# Shaping a Minibinder Against a DUF6879 Protein

The target is a DUF6879 domain-containing protein from Pseudonocardiaceae, possibly one domain of a longer chain. Its site comprises a strand near the N-terminus, the helix that follows, and neighboring strands and loops.

Target sequence: MTRLHFAIEDFAALFDTVRRSSWRWECQGFYAIDAGELDSWLAGEAVPSTAEDEAWEEYVRGLRAAGIPFERLRVLADPPTDYERWMLAVTDRSLDIGEDVRWVDRSVVARLGDAPAYDYYIFDDDRVLLLEFDDVKNLTGLVLDDGPDVVARHQRWRDIVWPHAVPHVEMVNARK

Starting binder, 70 residues: ESEFRVYFEGNDNEVIIRILLKRGDRPSEYYFELKKDEDGDIYVTLIRSSDDDEEDEREVFAFLIRILRR

The predicted pose of the binder on its target:
């Protein structure tokens, strides 16, 4: 079982290898890359799109056009944090481009037990991309692992938690 | 219409992989350094390229991952 370590600059290239599916476990509760946009949103200020935003959207629309599922599970506290309120408010953009974003309550995750404390993707059901974060939630590294036991363990968590996930539209509607 | 040629140089712990990508008459070269640590983990770094084209770089990277997986 060989683990391949990449720099964060290689993230786009790793996404380019996806051919059949992508599923993401997103559990850090805050990500440093979002801090500026969150601050602007809390201040009631408009946040313009960046070139990086546009590139991401083009990529995801391409996957949708090819019929490749792009799924993401996010954890939501009750009551939600300021960050989570911002995420709820902006996730419609992700849906518009083809992401299937769903939410699971933190209390449900706790009840299920043994949730990974780190983020990851399952690509094509045959490899896992592990995301490494520092103490202040900056992404610092990427680890690709296609070991059968590693893939199976991460698929097992997906299979446990995904049935409890509430699609974004339903989550937003329930809170109105 | 992409053609790849791959060359390896180094030892068990440190390998340079040179990948030649040719699209029609347009050649480009990419050099990746692979370093293995004591746990067998491999650290992959693009150390040199002859081309700034992001799409070509991503295609070469995808090819590299394909040949490194079994």
């Amino acid at each position: 079982m060989t683990r391949l370590h990449f720099a964060i600059e290689d993230f786009a290239a790793l996404f380019d290898t996806v051919r059949r599916s992508s599923w993401r476990w997103e559990c850090q509760g805050f990500y440093a890359i979002d801090a500026g946009e969150l601050d602007s949103w809390l201040a009631g200020e408009a946040v313009p799109s960046t070139a990086e935003d546009e590139a991401w959207e083009e990529y995801v629309r391409g996957l949708r056009a090819a019929g490749i599922p792009f799924e993401r599970l996010r954890v939501l506290a009750d009551p939600p944090t300021d960050y989570e309120r911002w995420m709820l408010a902006v996730t419609d953009r992700s849906l518009d481009i083809g992401e299937d974003v769903r939410w699971v309550d933190r209390s449900v995750v706790a009840r299920l037990g043994d949730a990974p404390a780190y983020d990851y993707y399952i690509f094509d059901d045959d490899r896992v991309l592990l995301l490494e974060f520092d103490d202040v939630k900056n992404l610092t590294g990427l680890v690709l692992d296609d070991g059968p036991d590693v893939v199976a363990r991460h698929q097992r968590w997906r299979d446990i938690v995904w049935p409890h996930a509430v699609p974004h539209v339903e989550m937003v509607n329930a809170r109105k | 219409e992409s053609e790849f040629r791959v060359y390896f140089e180094g030892n068990d712990n440190e390998v340079i992989i040179r990948i030649l990508l040719k699209r029609g008459d347009r050649p480009s070269e990419y050099y990746f350094e692979l370093k293995k640590d004591e746990d067998g983990d491999i650290y992959v770094t693009l150390i040199r390229s002859s081309d700034d084209d992001e799409e070509d770089e991503r295609e070469v990277f995808a090819f590299l991952i394909r040949i490194l997986r079994r």

All structures and binding outcomes here are predictions, with no experimental measurements behind them.

The binder's fourth strand, through residues 41 to 44, pairs with the target strand at R3 and H5, while its helix lies across target L4, F6, A13, L14 and L144. Each trial makes replacements in the template, meaning the best design so far. Replaced residues always belong to the binder.

## Trial 1: Y43→F/V44→D

In predicted binding, the Y43→F/V44→D variant is greatly impaired. In the template's pairing strand, Y43 rests against target H5, while V44 makes a backbone hydrogen bond with H5 and touches target F6. The variant cannot be placed reliably on the target. Burying aspartate beside an aromatic ring is a plausible cause, although Y43 loses its hydroxyl at the same time.

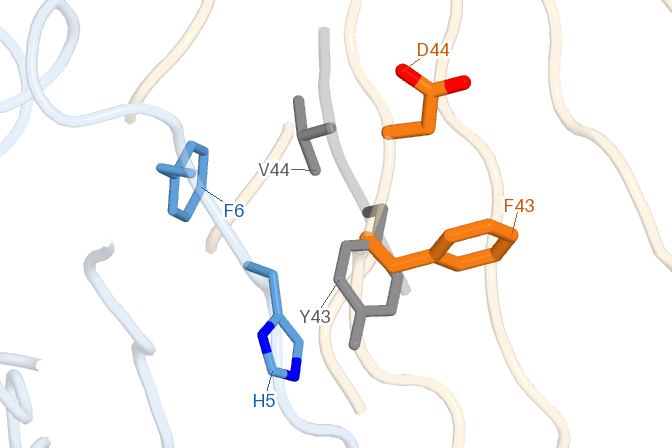
V44→D and Y43→F are overlaid on the template's pose near target H5 and F6, with old side chains gray, new ones orange and target residues blue. The close-ups each come from a single predicted structure, whose polar contacts are dashed; the text goes by what most predictions agree on, which may be fewer bonds.

## Trial 2: L68→N/R69→N

Against the template, L68→N/R69→N is predicted to bind far more weakly. At the end of the binder helix, L68 covers target L4, and R69 forms salt bridges with target D126 and D146. Asparagine offers neither a hydrophobic surface nor a positive charge, which may be why no dependable binding arrangement emerges.

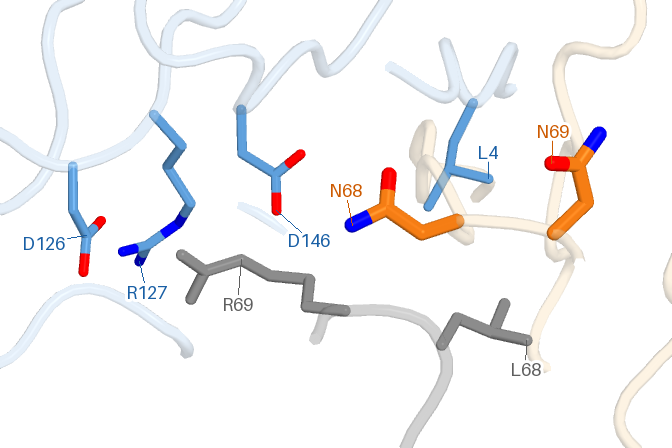
R69→N and L68→N are overlaid on the template's pose beside target L4, D126, R127 and D146.

## Trial 3: I42→K/Y43→S

All told, the I42→K/Y43→S variant is expected to bind more weakly. K42 retains contact with target L4 and backbone pairing with H5, but loses T2 and the backbone bond to R3. S43 still meets target H5, while binder D41 no longer lies against target R3. One end of the strand pairing appears to fray, perhaps because both new residues favor strands less than the originals.

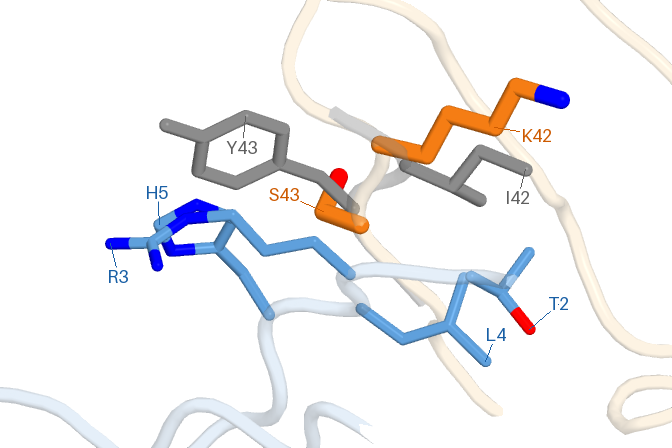
I42→K and Y43→S appear with target T2, R3, L4 and H5.

## Trial 4: I42→A/L68→M/R69→P

The modelled grip of the I42→A/L68→M/R69→P variant loosens sharply. Its position on the target is uncertain, so only the old contacts offer clues. Alanine shortens a side chain that touches target T2 and L4, and methionine alters another partner of L4. Proline cannot form salt bridges with target D126 and D146 and may distort the helix. Any of these could contribute.

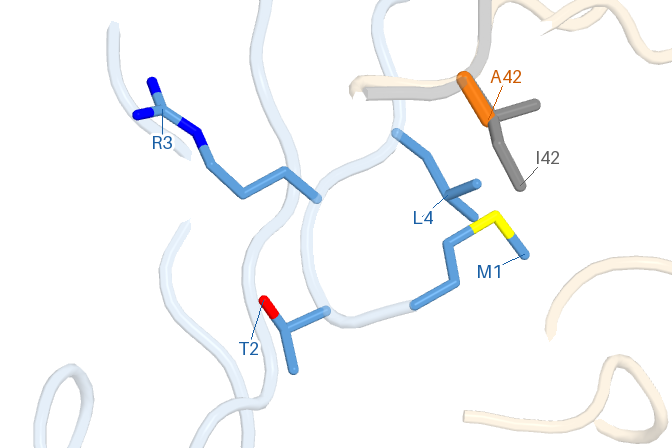
I42→A is shown beside target M1, T2, R3 and L4.

## Trial 5: Y43→H/V44→L

On this prediction, Y43→H/V44→L would make binding much weaker. The template residues meet target H5 and F6, but the variant finds no convincing placement. Leucine is hydrophobic like valine, yet larger and without the β-branching that suits strands. Shape may therefore matter at position 44, though the histidine could also be responsible.

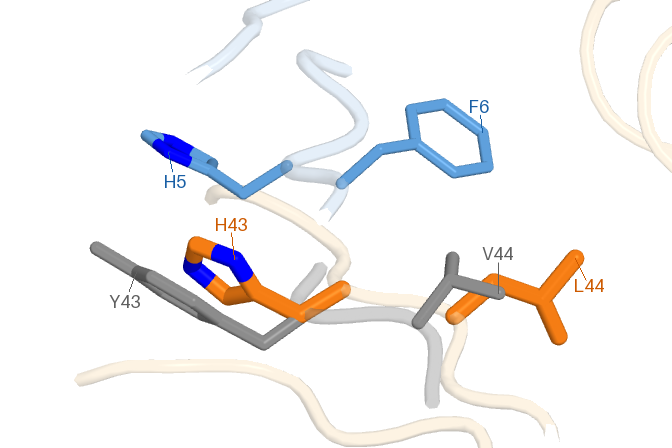
V44→L and Y43→H are overlaid on the template's pose near target H5 and F6.

## Trial 6: R58→K/I65→T/R70→A

Computed binding is impaired in the R58→K/I65→T/R70→A variant. On the helix, K58 preserves the salt bridge to target D16 but gives up A13. Where I65 sits against target F6 and L144, T65 only grazes F6, L14 and T17. The terminal alanine drops a faint contact with target T2. A smaller, more polar residue over the hydrophobic patch is a likely liability.

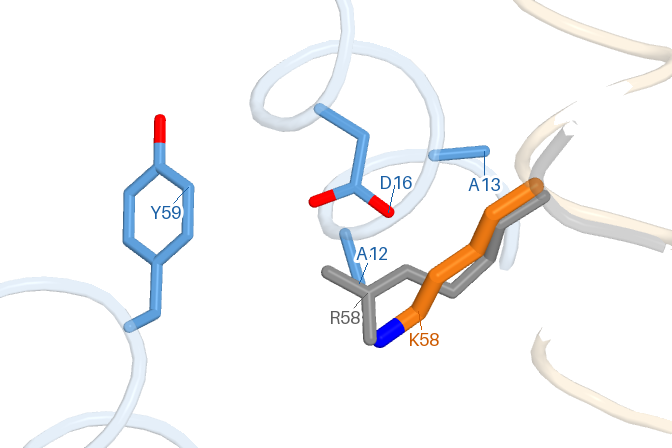
R58→K appears with target A12, A13, D16 and Y59.

## Trial 7: R58→M/R70→Q

Compared with the template, R58→M/R70→Q gives stronger predicted binding. M58 forfeits the salt bridge to target D16 but stays against A13 and D16 and adds A12. Q70 has no lasting contact, whereas R70 brushes target T2. Methionine plausibly suits the alanine surface of the target helix, but the two effects cannot be separated. This variant becomes the template.

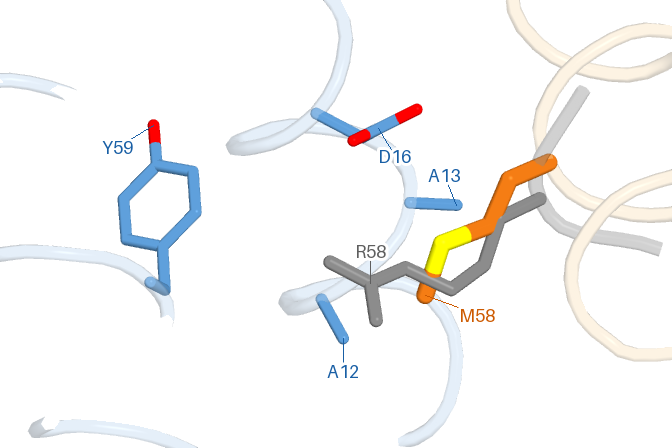
R58→M appears with target A12, A13, D16 and Y59.

## Trial 8: I17→V/F61→L/R69→M

Overall, the I17→V/F61→L/R69→M variant is predicted to bind more strongly. R69 forms salt bridges with target D126 and D146 but sits near the positive R127. M69 instead settles among target T2, L4, L144, D145 and D146, suggesting that nonpolar packing and relief from repulsion can outweigh salt bridges.

L61 keeps target F6, D10 and A13 but releases L14, and position 17, in the second strand, stays off the interface. Binder V44 gains target L4, I65 gains target T17, and R66 approaches the like-charged target R19. All three replacements are carried forward.

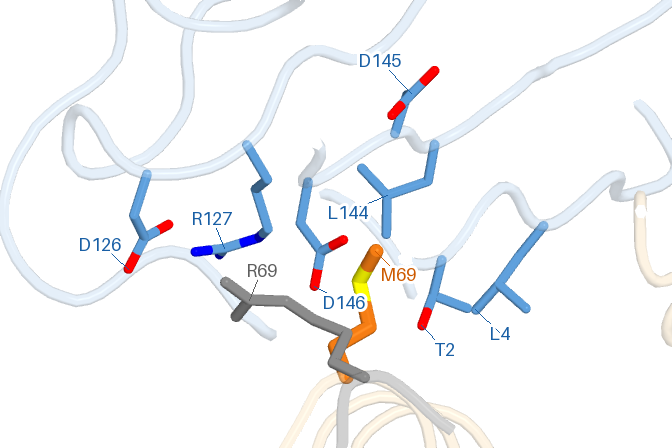
R69→M is shown among target T2, L4, D126, R127, L144, D145 and D146.

## Trial 9: D41→G/I65→M

The predicted hold of the D41→G/I65→M variant slackens greatly. D41 supplies a salt bridge to target R3 and a hydrogen bond to H5, while glycine scarcely reaches either and may make the strand more flexible. M65 keeps target T17 and picks up L144, but leaves F6 and L14. Both strand and helix thus lose contacts.

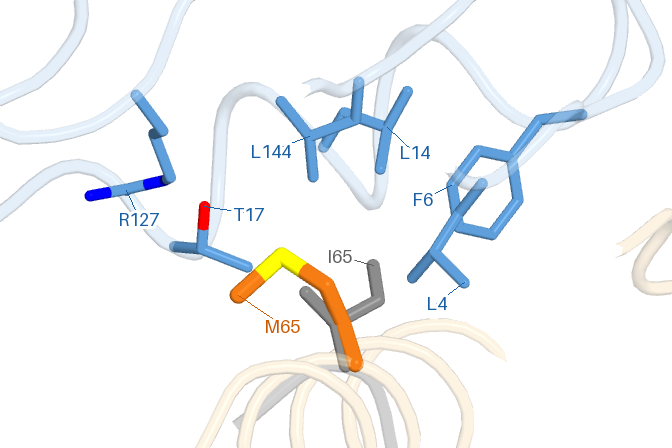
I65→M appears with target L4, F6, L14, T17, R127 and L144.

## Trial 10: L61→K/A62→E

By this calculation, L61→K/A62→E would leave binding about the same. K61 loses target F6 but forms a salt bridge with D10. A62 only skims the target helix, whereas E62 pairs with target R19 at the price of lying against the negative D16. Binder V44 also loses target L4, and M69 loses target T2 and D145. Gains and losses seem to cancel, and the template is retained.

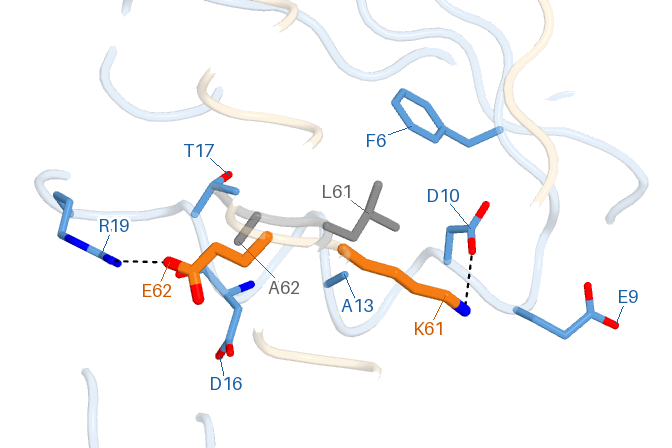
L61→K and A62→E are shown with target F6, E9, D10, A13, D16, T17 and R19.

## Trial 11: L46→F/M58→R

In modelled binding, the L46→F/M58→R variant is improved. R58 keeps methionine's contacts with target A12, A13 and D16 and restores the D16 salt bridge. Binder A62 and I65 gain target A13, while M69 loses target D145. Position 46, in the fourth strand, has no stable target contact before or after, but might influence how the helix sits.

Both replacements enter the template. Since trial 7 gains with the opposite exchange at position 58, the surrounding sequence probably matters.

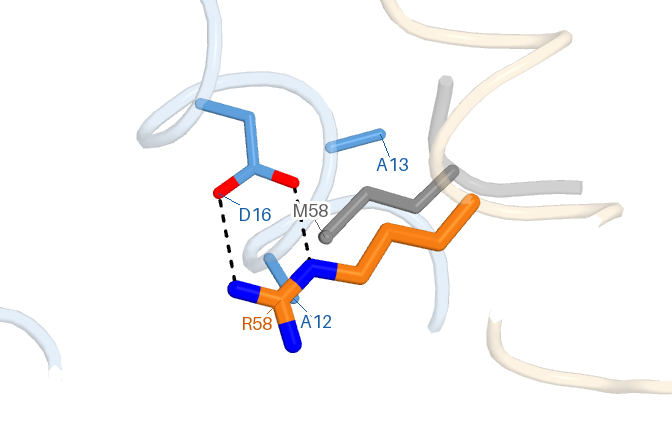
M58→R appears beside target A12, A13 and D16.

## Trial 12: Y43→I/A62→M

Relative to the template, Y43→I/A62→M is computed to bind more weakly. I43 still touches target H5, but M62 meets target D16 and T17 instead of A13. Binder I65 also loses A13, and binder R66 loses both its hydrogen bond to the target D16 backbone and its contact with T17. The longer side chain may crowd its neighbors away from the target helix.

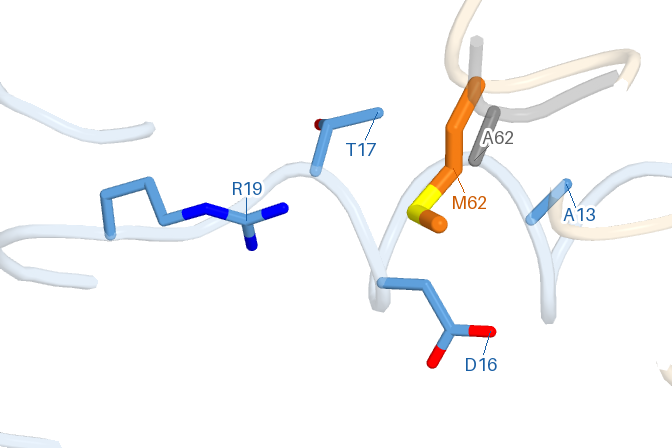
A62→M is shown with target A13, D16, T17 and R19.

## Trial 13: V44→M/I65→L/R66→D

Taken as a whole, the V44→M/I65→L/R66→D variant is expected to bind far more weakly. M44 retains the contacts with target H5 and F6. L65 keeps target F6, L14 and T17, but both it and binder A62 lose target A13. D66 abandons the target D16 backbone and T17 and hardly reaches R19. Aspartate is apparently too short to exploit that opposite charge, although the loss belongs to all three replacements together.

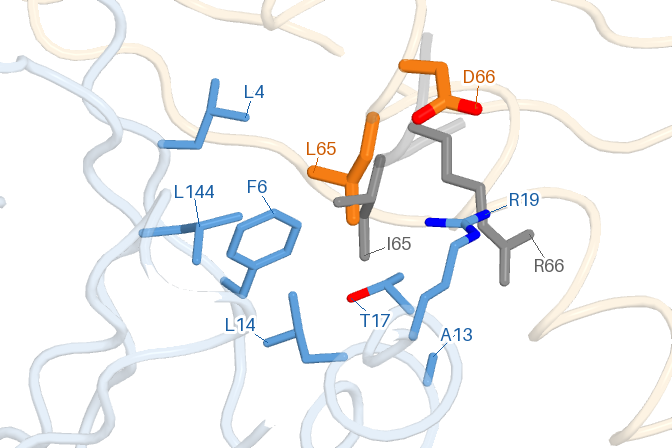
I65→L and R66→D appear with target L4, F6, A13, L14, T17, R19 and L144.

## Trial 14: S2→A/I16→T

The computed grip of the S2→A/I16→T variant neither tightens nor loosens appreciably. Position 2 lies in a loop and position 16 in the second strand. Neither engages the target consistently before or after, which fits the outcome, and the template stands.

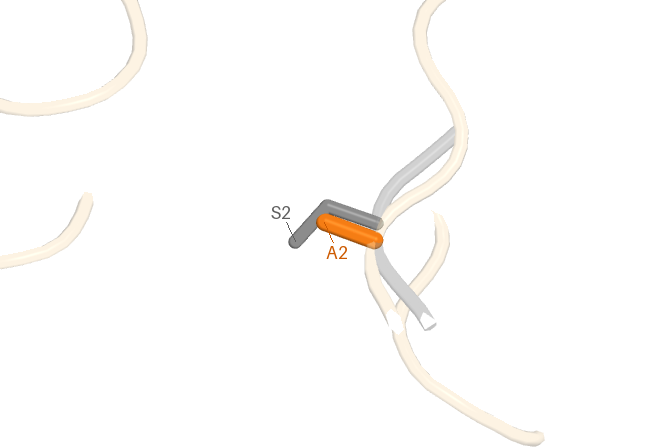
S2→A is shown with no target residue near enough to draw.

## Trial 15: R26→I/K35→I

On this prediction, R26→I/K35→I would make little difference to binding. Two positive residues, in a loop and the third strand, become hydrophobic, but neither version has a regular partner on the target. Added hydrophobicity seems to offer nothing here, and the replacements are not kept.

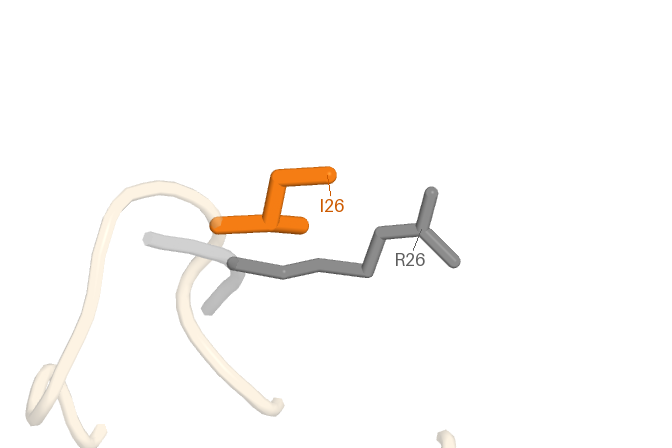
R26→I is shown without target residues, none being close enough.

## Trial 16: R58→E/M69→W

Predicted binding is severely impaired in the R58→E/M69→W variant. E58 still lies along target A12, A13 and D16, but attraction to D16 becomes repulsion. W69 keeps target L144 and D146 while trading T2 and L4 for D126 and R127, and binder I42 regains target T2. The charge reversal and the bulky ring's shift toward charged residues are both plausible costs.

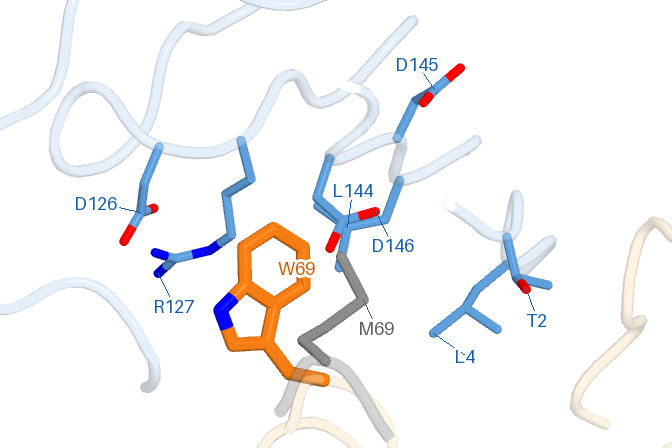
M69→W appears among target T2, L4, D126, R127, L144, D145 and D146.

## Trial 17: Y43→F/A62→L/L68→M

Set against the template, Y43→F/A62→L/L68→M has weaker predicted binding. F43 and M68 maintain contact with target H5 and L4, respectively. L62 exchanges target A13 for D16 and T17, and binder R66 again loses its hold on those two residues. The resemblance to trial 12 strengthens the inference that hydrophobic bulk at position 62 displaces R66.

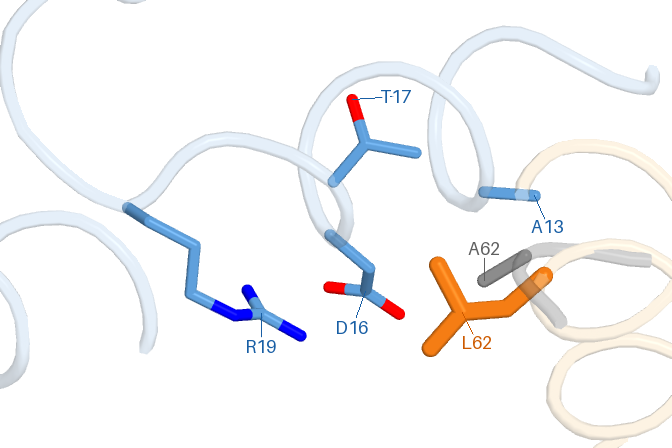
A62→L is shown with target A13, D16, T17 and R19.

## What the target wants from a binder

The best design is the template established in trial 11. It carries I17→V/L46→F/F61→L/R69→M/R70→Q, has a confidently modelled interface, and is predicted to bind far more strongly than the start.

Final sequence: ESEFRVYFEGNDNEVIVRILLKRGDRPSEYYFELKKDEDGDIYVTFIRSSDDDEEDEREVLAFLIRILMQ

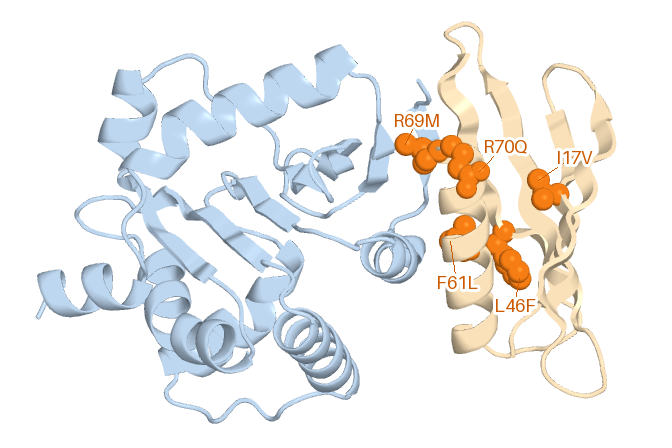
The final complex shows the target in pale blue, the binder in pale orange, and side chains that differ from the start as orange spheres.

Because every trial combines replacements, preferences at single positions remain inferences. The predictions favor a strand paired with target R3 and H5. It carries an acidic residue at 41 for R3, β-branched hydrophobic residues at 42 and 44 for L4 and F6, and tyrosine at 43 against H5.

On the helix, they favor isoleucine at 65 over target F6 and L14, leucine at 68 against L4, and flexible, nonpolar methionine at 69 by L4 and L144. Arginines at 58 and 66 engage the side chain and backbone of target D16, respectively, with a small alanine at 62 between them. Methionine is also workable at 58. Position 61 suits leucine, though lysine there is tolerated together with glutamate at 62.

The predictions argue against disturbing the pairing strand, putting polar residues at 65 or 68, or placing acidic ones at 58 or 66. Large hydrophobic residues at 62 and tryptophan or proline at 69 likewise appear only in variants with weaker predicted binding.